# Substitutions in a nanobody against an NAD-dependent epimerase/dehydratase family protein

The target is an NAD-dependent epimerase/dehydratase family protein from Sphingobacteriaceae, possibly one domain of it: MMKQTYAILGGTGHIGSVLSDLLLKANMQVTTIGQNADKQKQWIAKGAHYEIADILDSEKLHSIFRKADRIFILNPPADP

The starting nanobody, numbered sequentially like the target: EVQLLESGGGLVQPGGSLRLSCAASGRTDSIYSIGWFRQAPGKGREFVATILWGARFTYYGDSVKGRFTISRDNSKNTAYLQMNSLRAEDTAVYYCAADSSRLIEILTPDGYDYWGQGTQVTVSS

A model of the two together, with the target as the first chain:
């Protein structure tokens, strides 16, 4: 079976990390996307790709998302 | 709770333009994202574009990127799909969809909670 590739914006937060972990355990290719560079090493150690971006980083997100079969977004806080 | 009403479909020649509208009503303060999907006869609903209400993030399907633009008017709770350089393969019923969840899978219809009735777009010479 072909592995599916997932991109998860907000994937290093509380809810997003649970989703990312479950997909890695299901032997999927996972790119987690977050703003905290300090988390890169731990996600790479779990077998994930890690990208630093937020929802406003439109061009970088498009480049990441084009490679994915499925795209999950944990909706950001509403604009203040 | 949320109702969506599409408008702006019609018949147009190849190379032409149309602007679709998606008017949202009801509990619109709970909408996180609005997307457009399209369905040609005998096919499933194909992702076209999405916009996140609070972040102004937009994303497009590969077949429409560069030709279609999604936008919104916050004062009218309305999203728009500007369709330029239309082709015969763009012929479909276009549906707007909305999600009120904190987690959305944006590329599939299952990621969206609310749907309009659809508007027909026909591109023919």
């Amino acid at each position: 079976m072909m592995k599916q590739t997932y991109a998860i914006l907000g994937g290093t937060g509380h809810i997003g990390s649970v989703l990312s972990d479950l997909l890695l355990k299901a032997n999927m290719q996972v790119t987690t996307i977050g703003q905290n560079a300090d988390k890169q090493k731990q996600w790479i150690a779990k077998g994930a790709h890690y990208e630093i971006a937020d929802i406003l980083d439109s061009e970088k997100l498009h480049s990441i998302f084009r490679k994915a079969d499925r795209i999950f977004i944990l909706n950001p806080p509403a604009d203040p | 709770e949320v109702q969506l009403l599409e408008s702006g479909g019609g018949l147009v020649q190849p190379g032409g333009s149309l602007r679709l509208s998606c008017a949202a009503s009801g509990r619109t303060d709970s909408i996180y994202s609005i997307g457009w999907f399209r369905q040609a006869p005998g096919k499933g609903r194909e992702f076209v574009a999405t916009i996140l209400w609070g972040a102004r993030f937009t994303y497009y399907g590969d077949s429409v990127k560069g030709r279609f633009t999604i936008s919104r008017d916050n004062s009218k709770n309305t999203a728009y799909l500007q369709m330029n350089s239309l082709r015969a393969e763009d012929t479909a019923v276009y549906y707007c969809a909305a999600d009120s969840s904190r987690l959305i899978e944006i590329l599939t219809p299952d990621g969206y909670d609310y749907w309009g009735q659809g508007t027909q777009v026909t591109v023919s010479s």

All structures and binding outcomes here are computed, and none has experimental support.

1. R102E, in CDR3, seems to help predicted binding. Arg102 makes a backbone hydrogen bond with target Asn75; glutamate keeps it and also packs against that residue. The added contact may explain the gain, and this candidate becomes the incumbent.

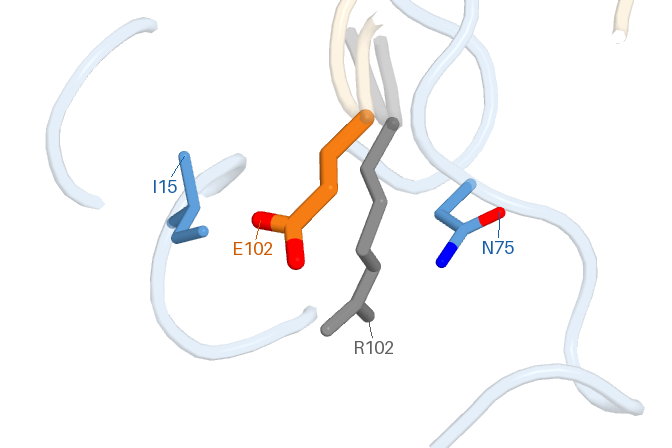
R102E beside target Ile15 and Asn75, with the old side chain gray, the new orange and target residues blue. The close-ups each come from a single predicted structure, whose polar contacts are dashed; some don't hold up in repeat predictions, and the text doesn't count them.

2. According to the prediction, the E105S variant binds far worse than the incumbent. Glu105 of CDR3 lies against target Arg70 and Phe72 and forms a salt bridge with the arginine. With serine, no reliable complex emerges, plausibly because it lacks both charge and reach.

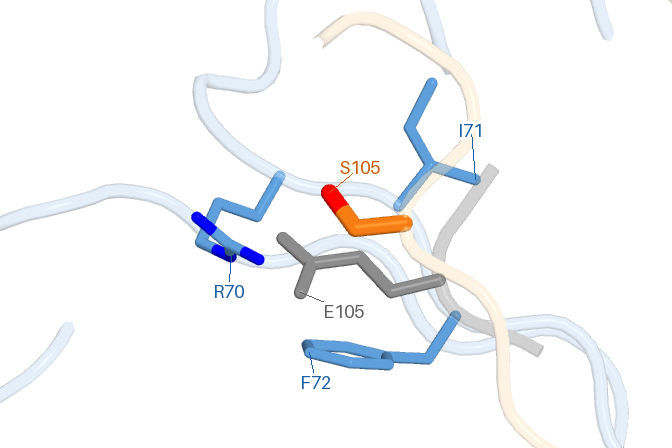
E105S with target Arg70, Ile71 and Phe72.

3. Once Y32W, L103I, I106L and L107P are made, the binder is expected to grip more loosely. In CDR1, Trp32 gives up target Pro76. In CDR3, Ile103 trades target Phe72 for Ile15, Leu106 stops packing on target Ile71 and Ile73, and Pro107 leaves Ile71. Thinner hydrophobic contact is a likely cause, though no single substitution can be blamed.

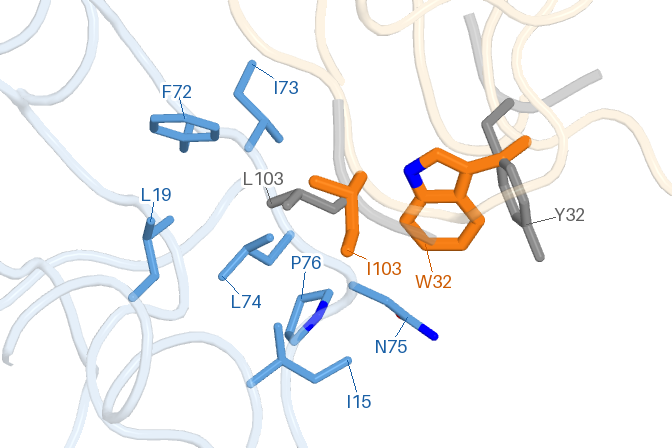
Y32W and L103I with target residues including Ile15, Phe72 and Pro76.

4. Together, R56N, Y59W, I104S and I106L seem to hurt modelled binding. In CDR2, position 56 remains peripheral, while Trp59 loses the tyrosine's contact with target Ile71 and its hydrogen bonds to the backbone of target Phe65 and Arg66. Ser104 no longer packs on target Ile73, whereas Leu106 keeps its contacts. Either loss could matter.

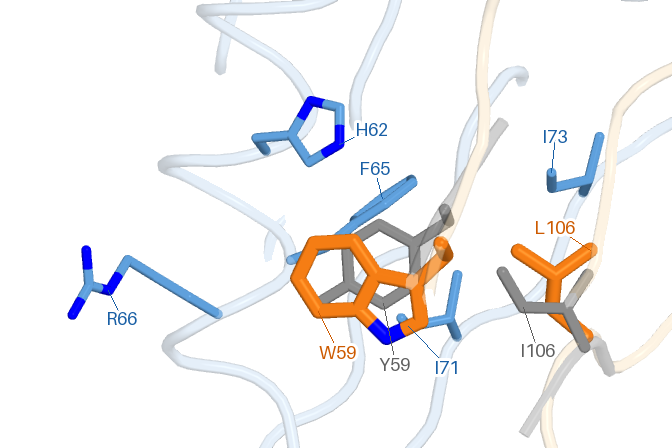
Y59W and I106L with target His62, Phe65, Arg66, Ile71 and Ile73.

5. The I104L variant is predicted to bind about as well as the incumbent. Leucine preserves the backbone hydrogen bond to target Ile73 but loses the packing against it, suggesting that this side-chain contact is dispensable here. The substitution is not kept.

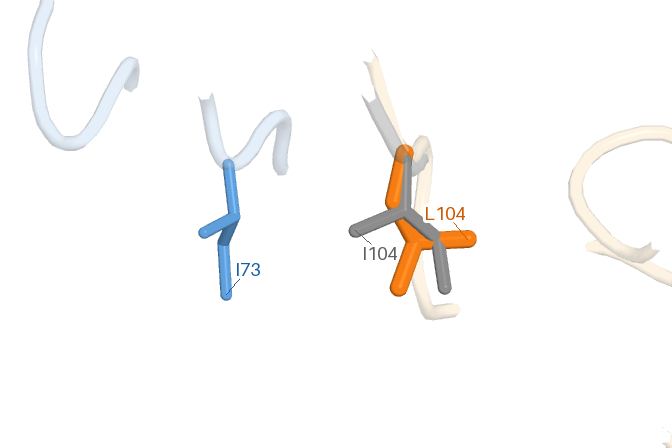
I104L beside target Ile73.

6. With D29S, A55V, I104L and T108R, the binder is expected to grip more tightly. Position 29 makes no lasting contact, and Leu104 behaves as before. In CDR2, Val55 reaches target Ile55 and Pro77, which alanine does not; in CDR3, Arg108 newly packs on target Arg70 despite their like charges. The added packing may account for the gain, and all four substitutions pass into the incumbent.

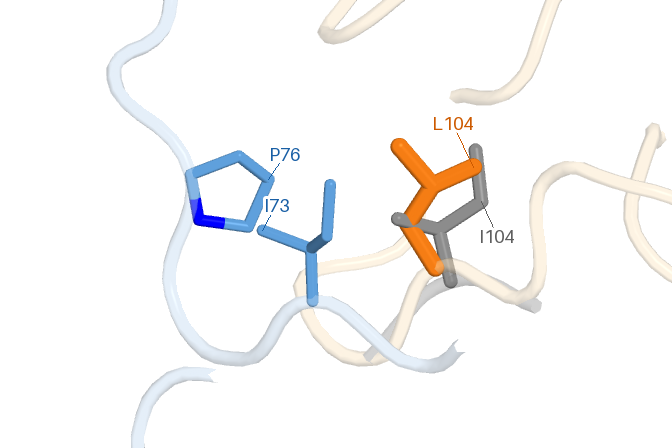
I104L with target Ile73 and Pro76.

7. The combination of L52P, W53F, Y59I and L104I seems to hurt predicted binding severely. Ile104 regains packing on target Ile73, but CDR2 loses much: Pro52 releases target Ile55, Phe53 leaves target Asp79, and Ile59 retains only target Phe65, without the tyrosine's hydrogen bonds. These losses probably outweigh the restored contact.

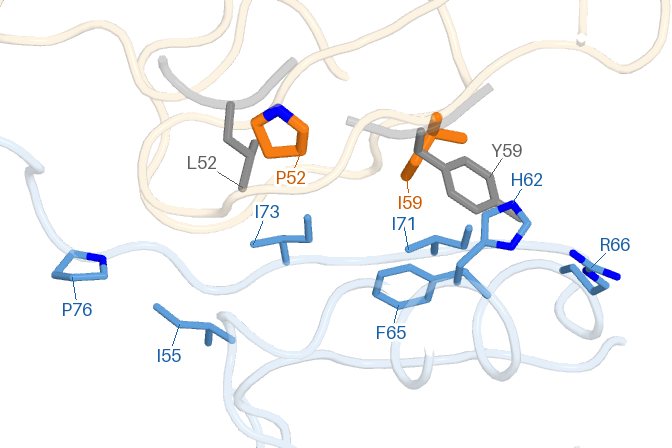
Y59I and L52P with target residues including Ile55, His62, Phe65 and Ile73.

8. According to the prediction, the F57I variant binds worse than the incumbent. Phe57 of CDR2 spans target Ile55, Leu61, His62 and Phe65, whereas isoleucine reaches only Leu61. New salt bridges from the binder's Asp62 and Lys65 do not make up the difference, so this largely nonpolar patch appears to need a broad side chain.

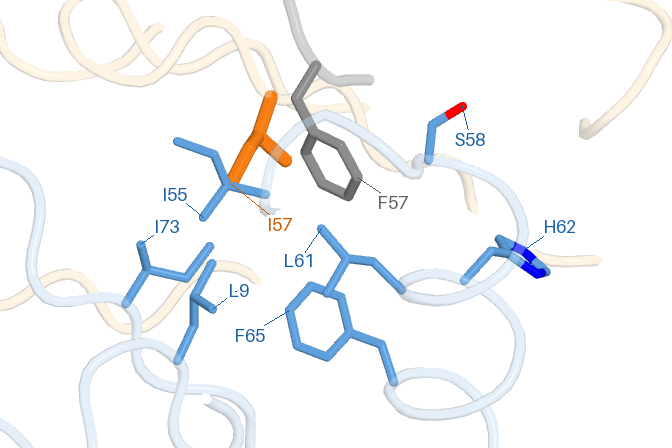
F57I with target residues including Ile55, Leu61, His62 and Phe65.

9. Once L107R is made, the computed grip loosens. Arginine keeps the leucine's contact with target Ile71 and adds hydrogen bonds to the backbone of target Phe65, Ala68 and Asp69, while the binder's Thr58 loses its bond to target His62. The contacts do not clearly explain the decline; stripping water from a charged group may cost more than the new bonds repay.

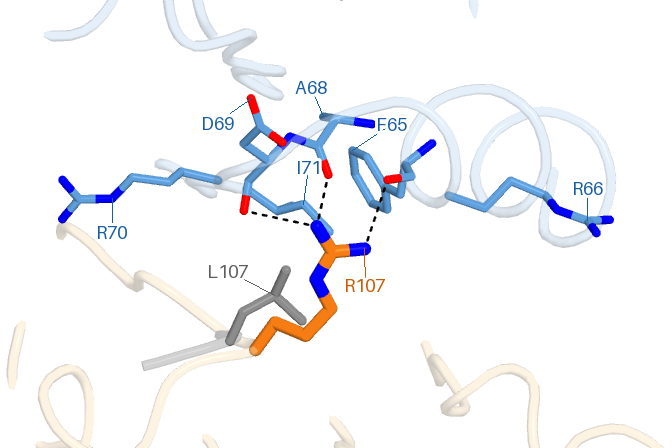
L107R with target residues including Phe65, Ala68, Asp69 and Ile71.

10. W53L with D99S seems to help modelled binding. Trp53 packs on target Asp79, which leucine only grazes, and position 99 of CDR3 has no steady contact in either form. The binder's Phe57 shifts from target His62 to Ile73. These changes offer no clear explanation for the gain, and both substitutions join the incumbent.

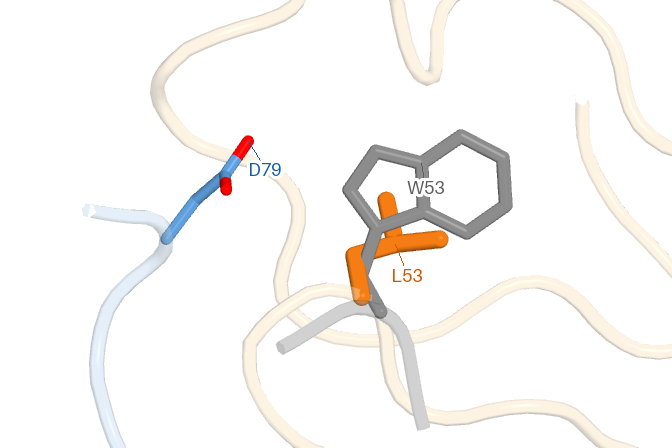
W53L beside target Asp79.

11. The variant carrying Y32P, L53G, G54L and L103D is predicted to bind far worse. Pro32 loses target Pro76, and CDR2 positions 53 and 54 remain marginal at best. Asp103 gains a hydrogen bond to the backbone of target Asn75 but abandons Phe72. A carboxylate probably suits this nonpolar site poorly, although the proline and the moved glycine could also reshape the loops.

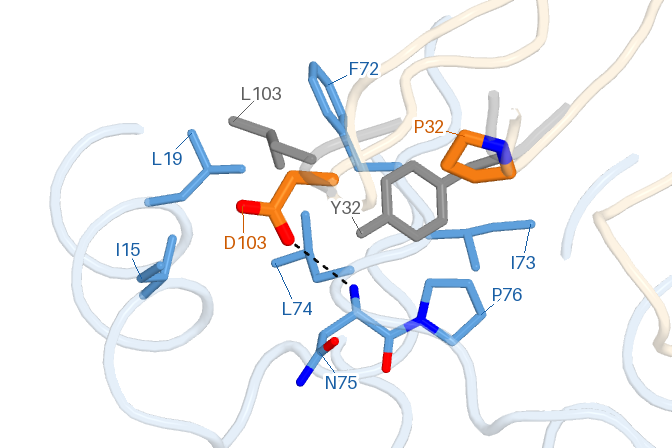
L103D and Y32P with target residues including Phe72, Leu74, Asn75 and Pro76.

12. With L52F and R108H in place, the binder is expected to grip far more loosely. Phe52 exchanges target Ile55 for Asn75, while His108 packs on target Arg70 and bonds to the backbone of Asp69. The binder's Leu104, which packs on target Ile73 and Pro76 in the incumbent, loses both contacts. Disturbed CDR3 packing may contribute, but neither substitution is tested alone.

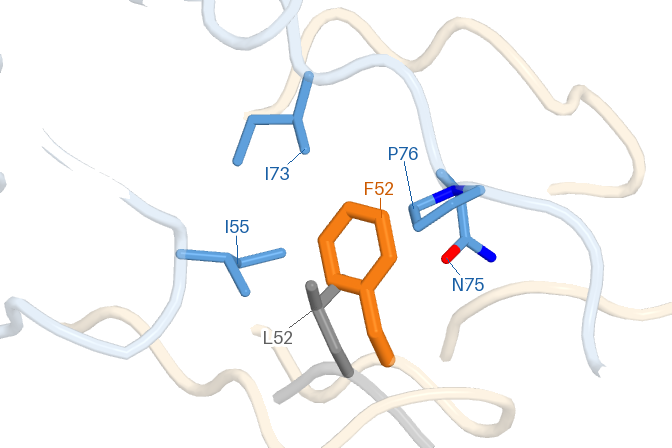
L52F with target Ile55, Ile73, Asn75 and Pro76.

13. E105V seems to hurt predicted binding severely. The glutamate pairs with target Arg70 and rests on Phe72; with valine, the binder has no dependable placement. Since a small polar residue and a small hydrophobic one fare alike, the long acidic side chain appears to be what matters.

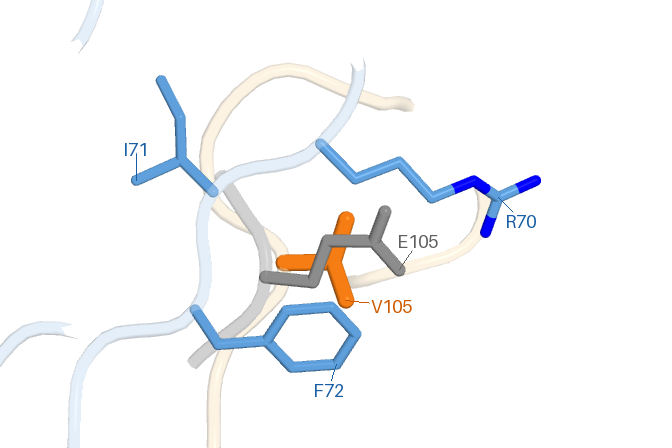
E105V with target Arg70, Ile71 and Phe72.

14. According to the prediction, the variant with L52F, S100T, E102R and L104I binds about as well as the incumbent. Phe52 trades target Ile55 for Pro76, and Thr100 makes no steady contact. Arg102 and Ile104 keep their backbone bonds, though Ile104 stops packing on target Ile73. These substitutions appear tolerable together, but effects may cancel, and the incumbent stands.

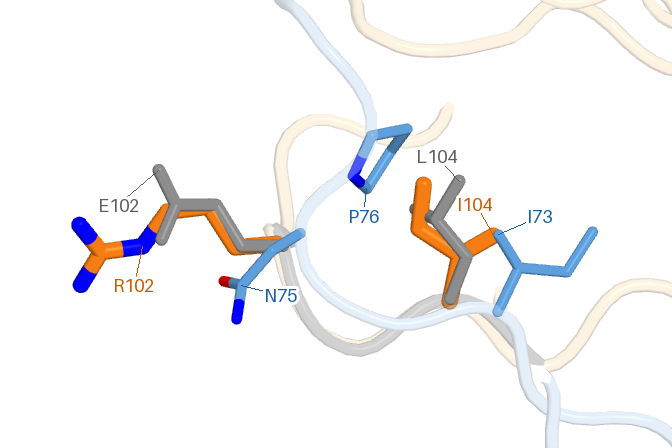
L104I and E102R with target Ile73, Asn75 and Pro76.

15. Once L104I and R108T are made, the expected grip is far looser. Ile104 again loses packing on target Ile73. Thr108 packs on target Arg70, but the binder's Glu105 loses its salt bridge to that residue. Because isoleucine at 104 is tolerated in other candidates, suspicion falls on position 108 and the broken bridge, without proof.

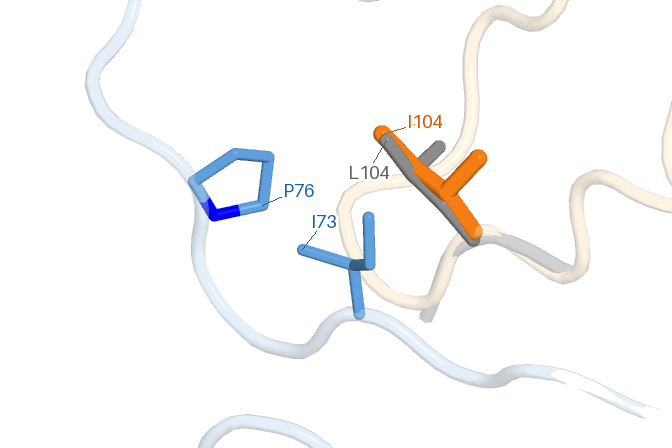
L104I with target Ile73 and Pro76.

16. Together, V55I, R56D, L104V and D113N seem to hurt modelled binding greatly. The binder's new Ile55 exchanges target Pro77 for Leu56, and Asp56 and Asn113 have no steady contacts. Val104 packs on neither target Ile73 nor Pro76, and the binder's Tyr59 loses its hydrogen bond to target Arg66. The cost may be spread over several losses.

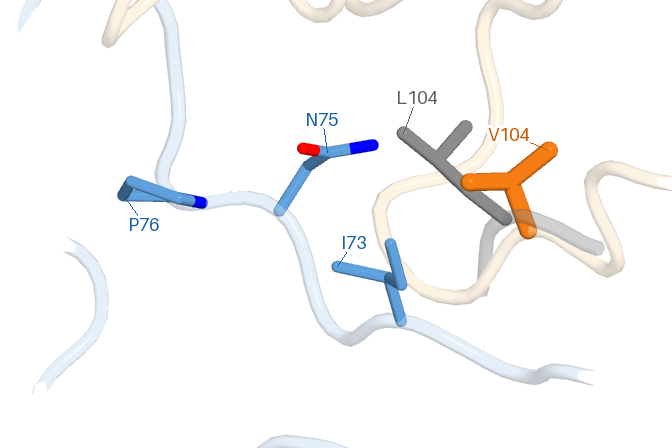
L104V with target Ile73, Asn75 and Pro76.

17. The L107W variant is predicted to bind far worse than the incumbent. Leu107 rests on target Ile71, but with tryptophan no trustworthy complex is found. Taken with the arginine result, this suggests a site with little room for a larger side chain.

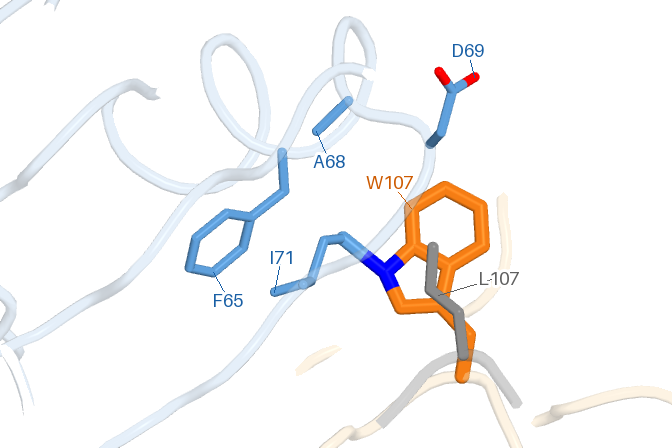
L107W with target Phe65, Ala68, Asp69 and Ile71.

The best design is candidate 10, which carries D29S, W53L, A55V, D99S, R102E, I104L and T108R. It is predicted to bind far better than the starting nanobody, with moderate confidence in the interface.

Its sequence: EVQLLESGGGLVQPGGSLRLSCAASGRTSSIYSIGWFRQAPGKGREFVATILLGVRFTYYGDSVKGRFTISRDNSKNTAYLQMNSLRAEDTAVYYCAASSSELLEILRPDGYDYWGQGTQVTVSS

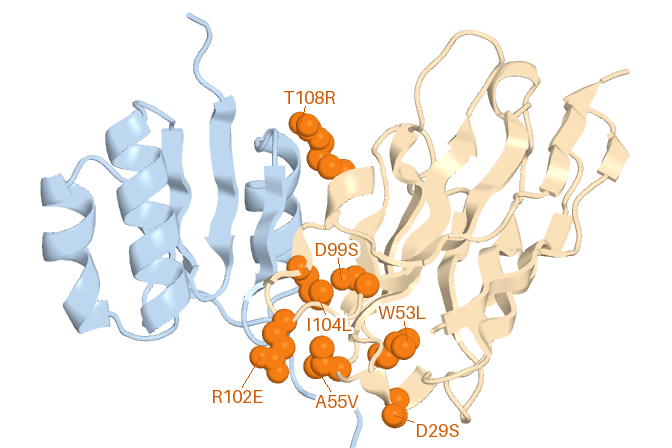
The final complex, with the target pale blue, the binder pale orange and side chains that differ from the start as orange spheres.

The predictions favor a CDR3 that runs along the target strand, with binder positions 102, 104 and 106 making backbone hydrogen bonds to target Asn75, Ile73 and Ile71. The clearest side-chain preferences are Glu105, paired with target Arg70, and a compact Leu107 on target Ile71. Leu103 covers target Phe72 and Leu74, Ile106 covers Ile71 and Ile73, and position 104 accepts leucine or isoleucine. Glu102 and Arg108 are worth keeping, on less decisive evidence.

In CDR2, the predictions favor a broad aromatic Phe57 over target Ile55, Leu61, Phe65 and Ile73. Combined substitutions also point to Tyr59, which both packs and bonds to the target backbone, and to aliphatic Leu52 and Val55 around target Ile55. They disfavor small neutral residues at 105, bulky ones at 107, loss of the ring at 57, and trading hydrophobic packing for extra polar contacts.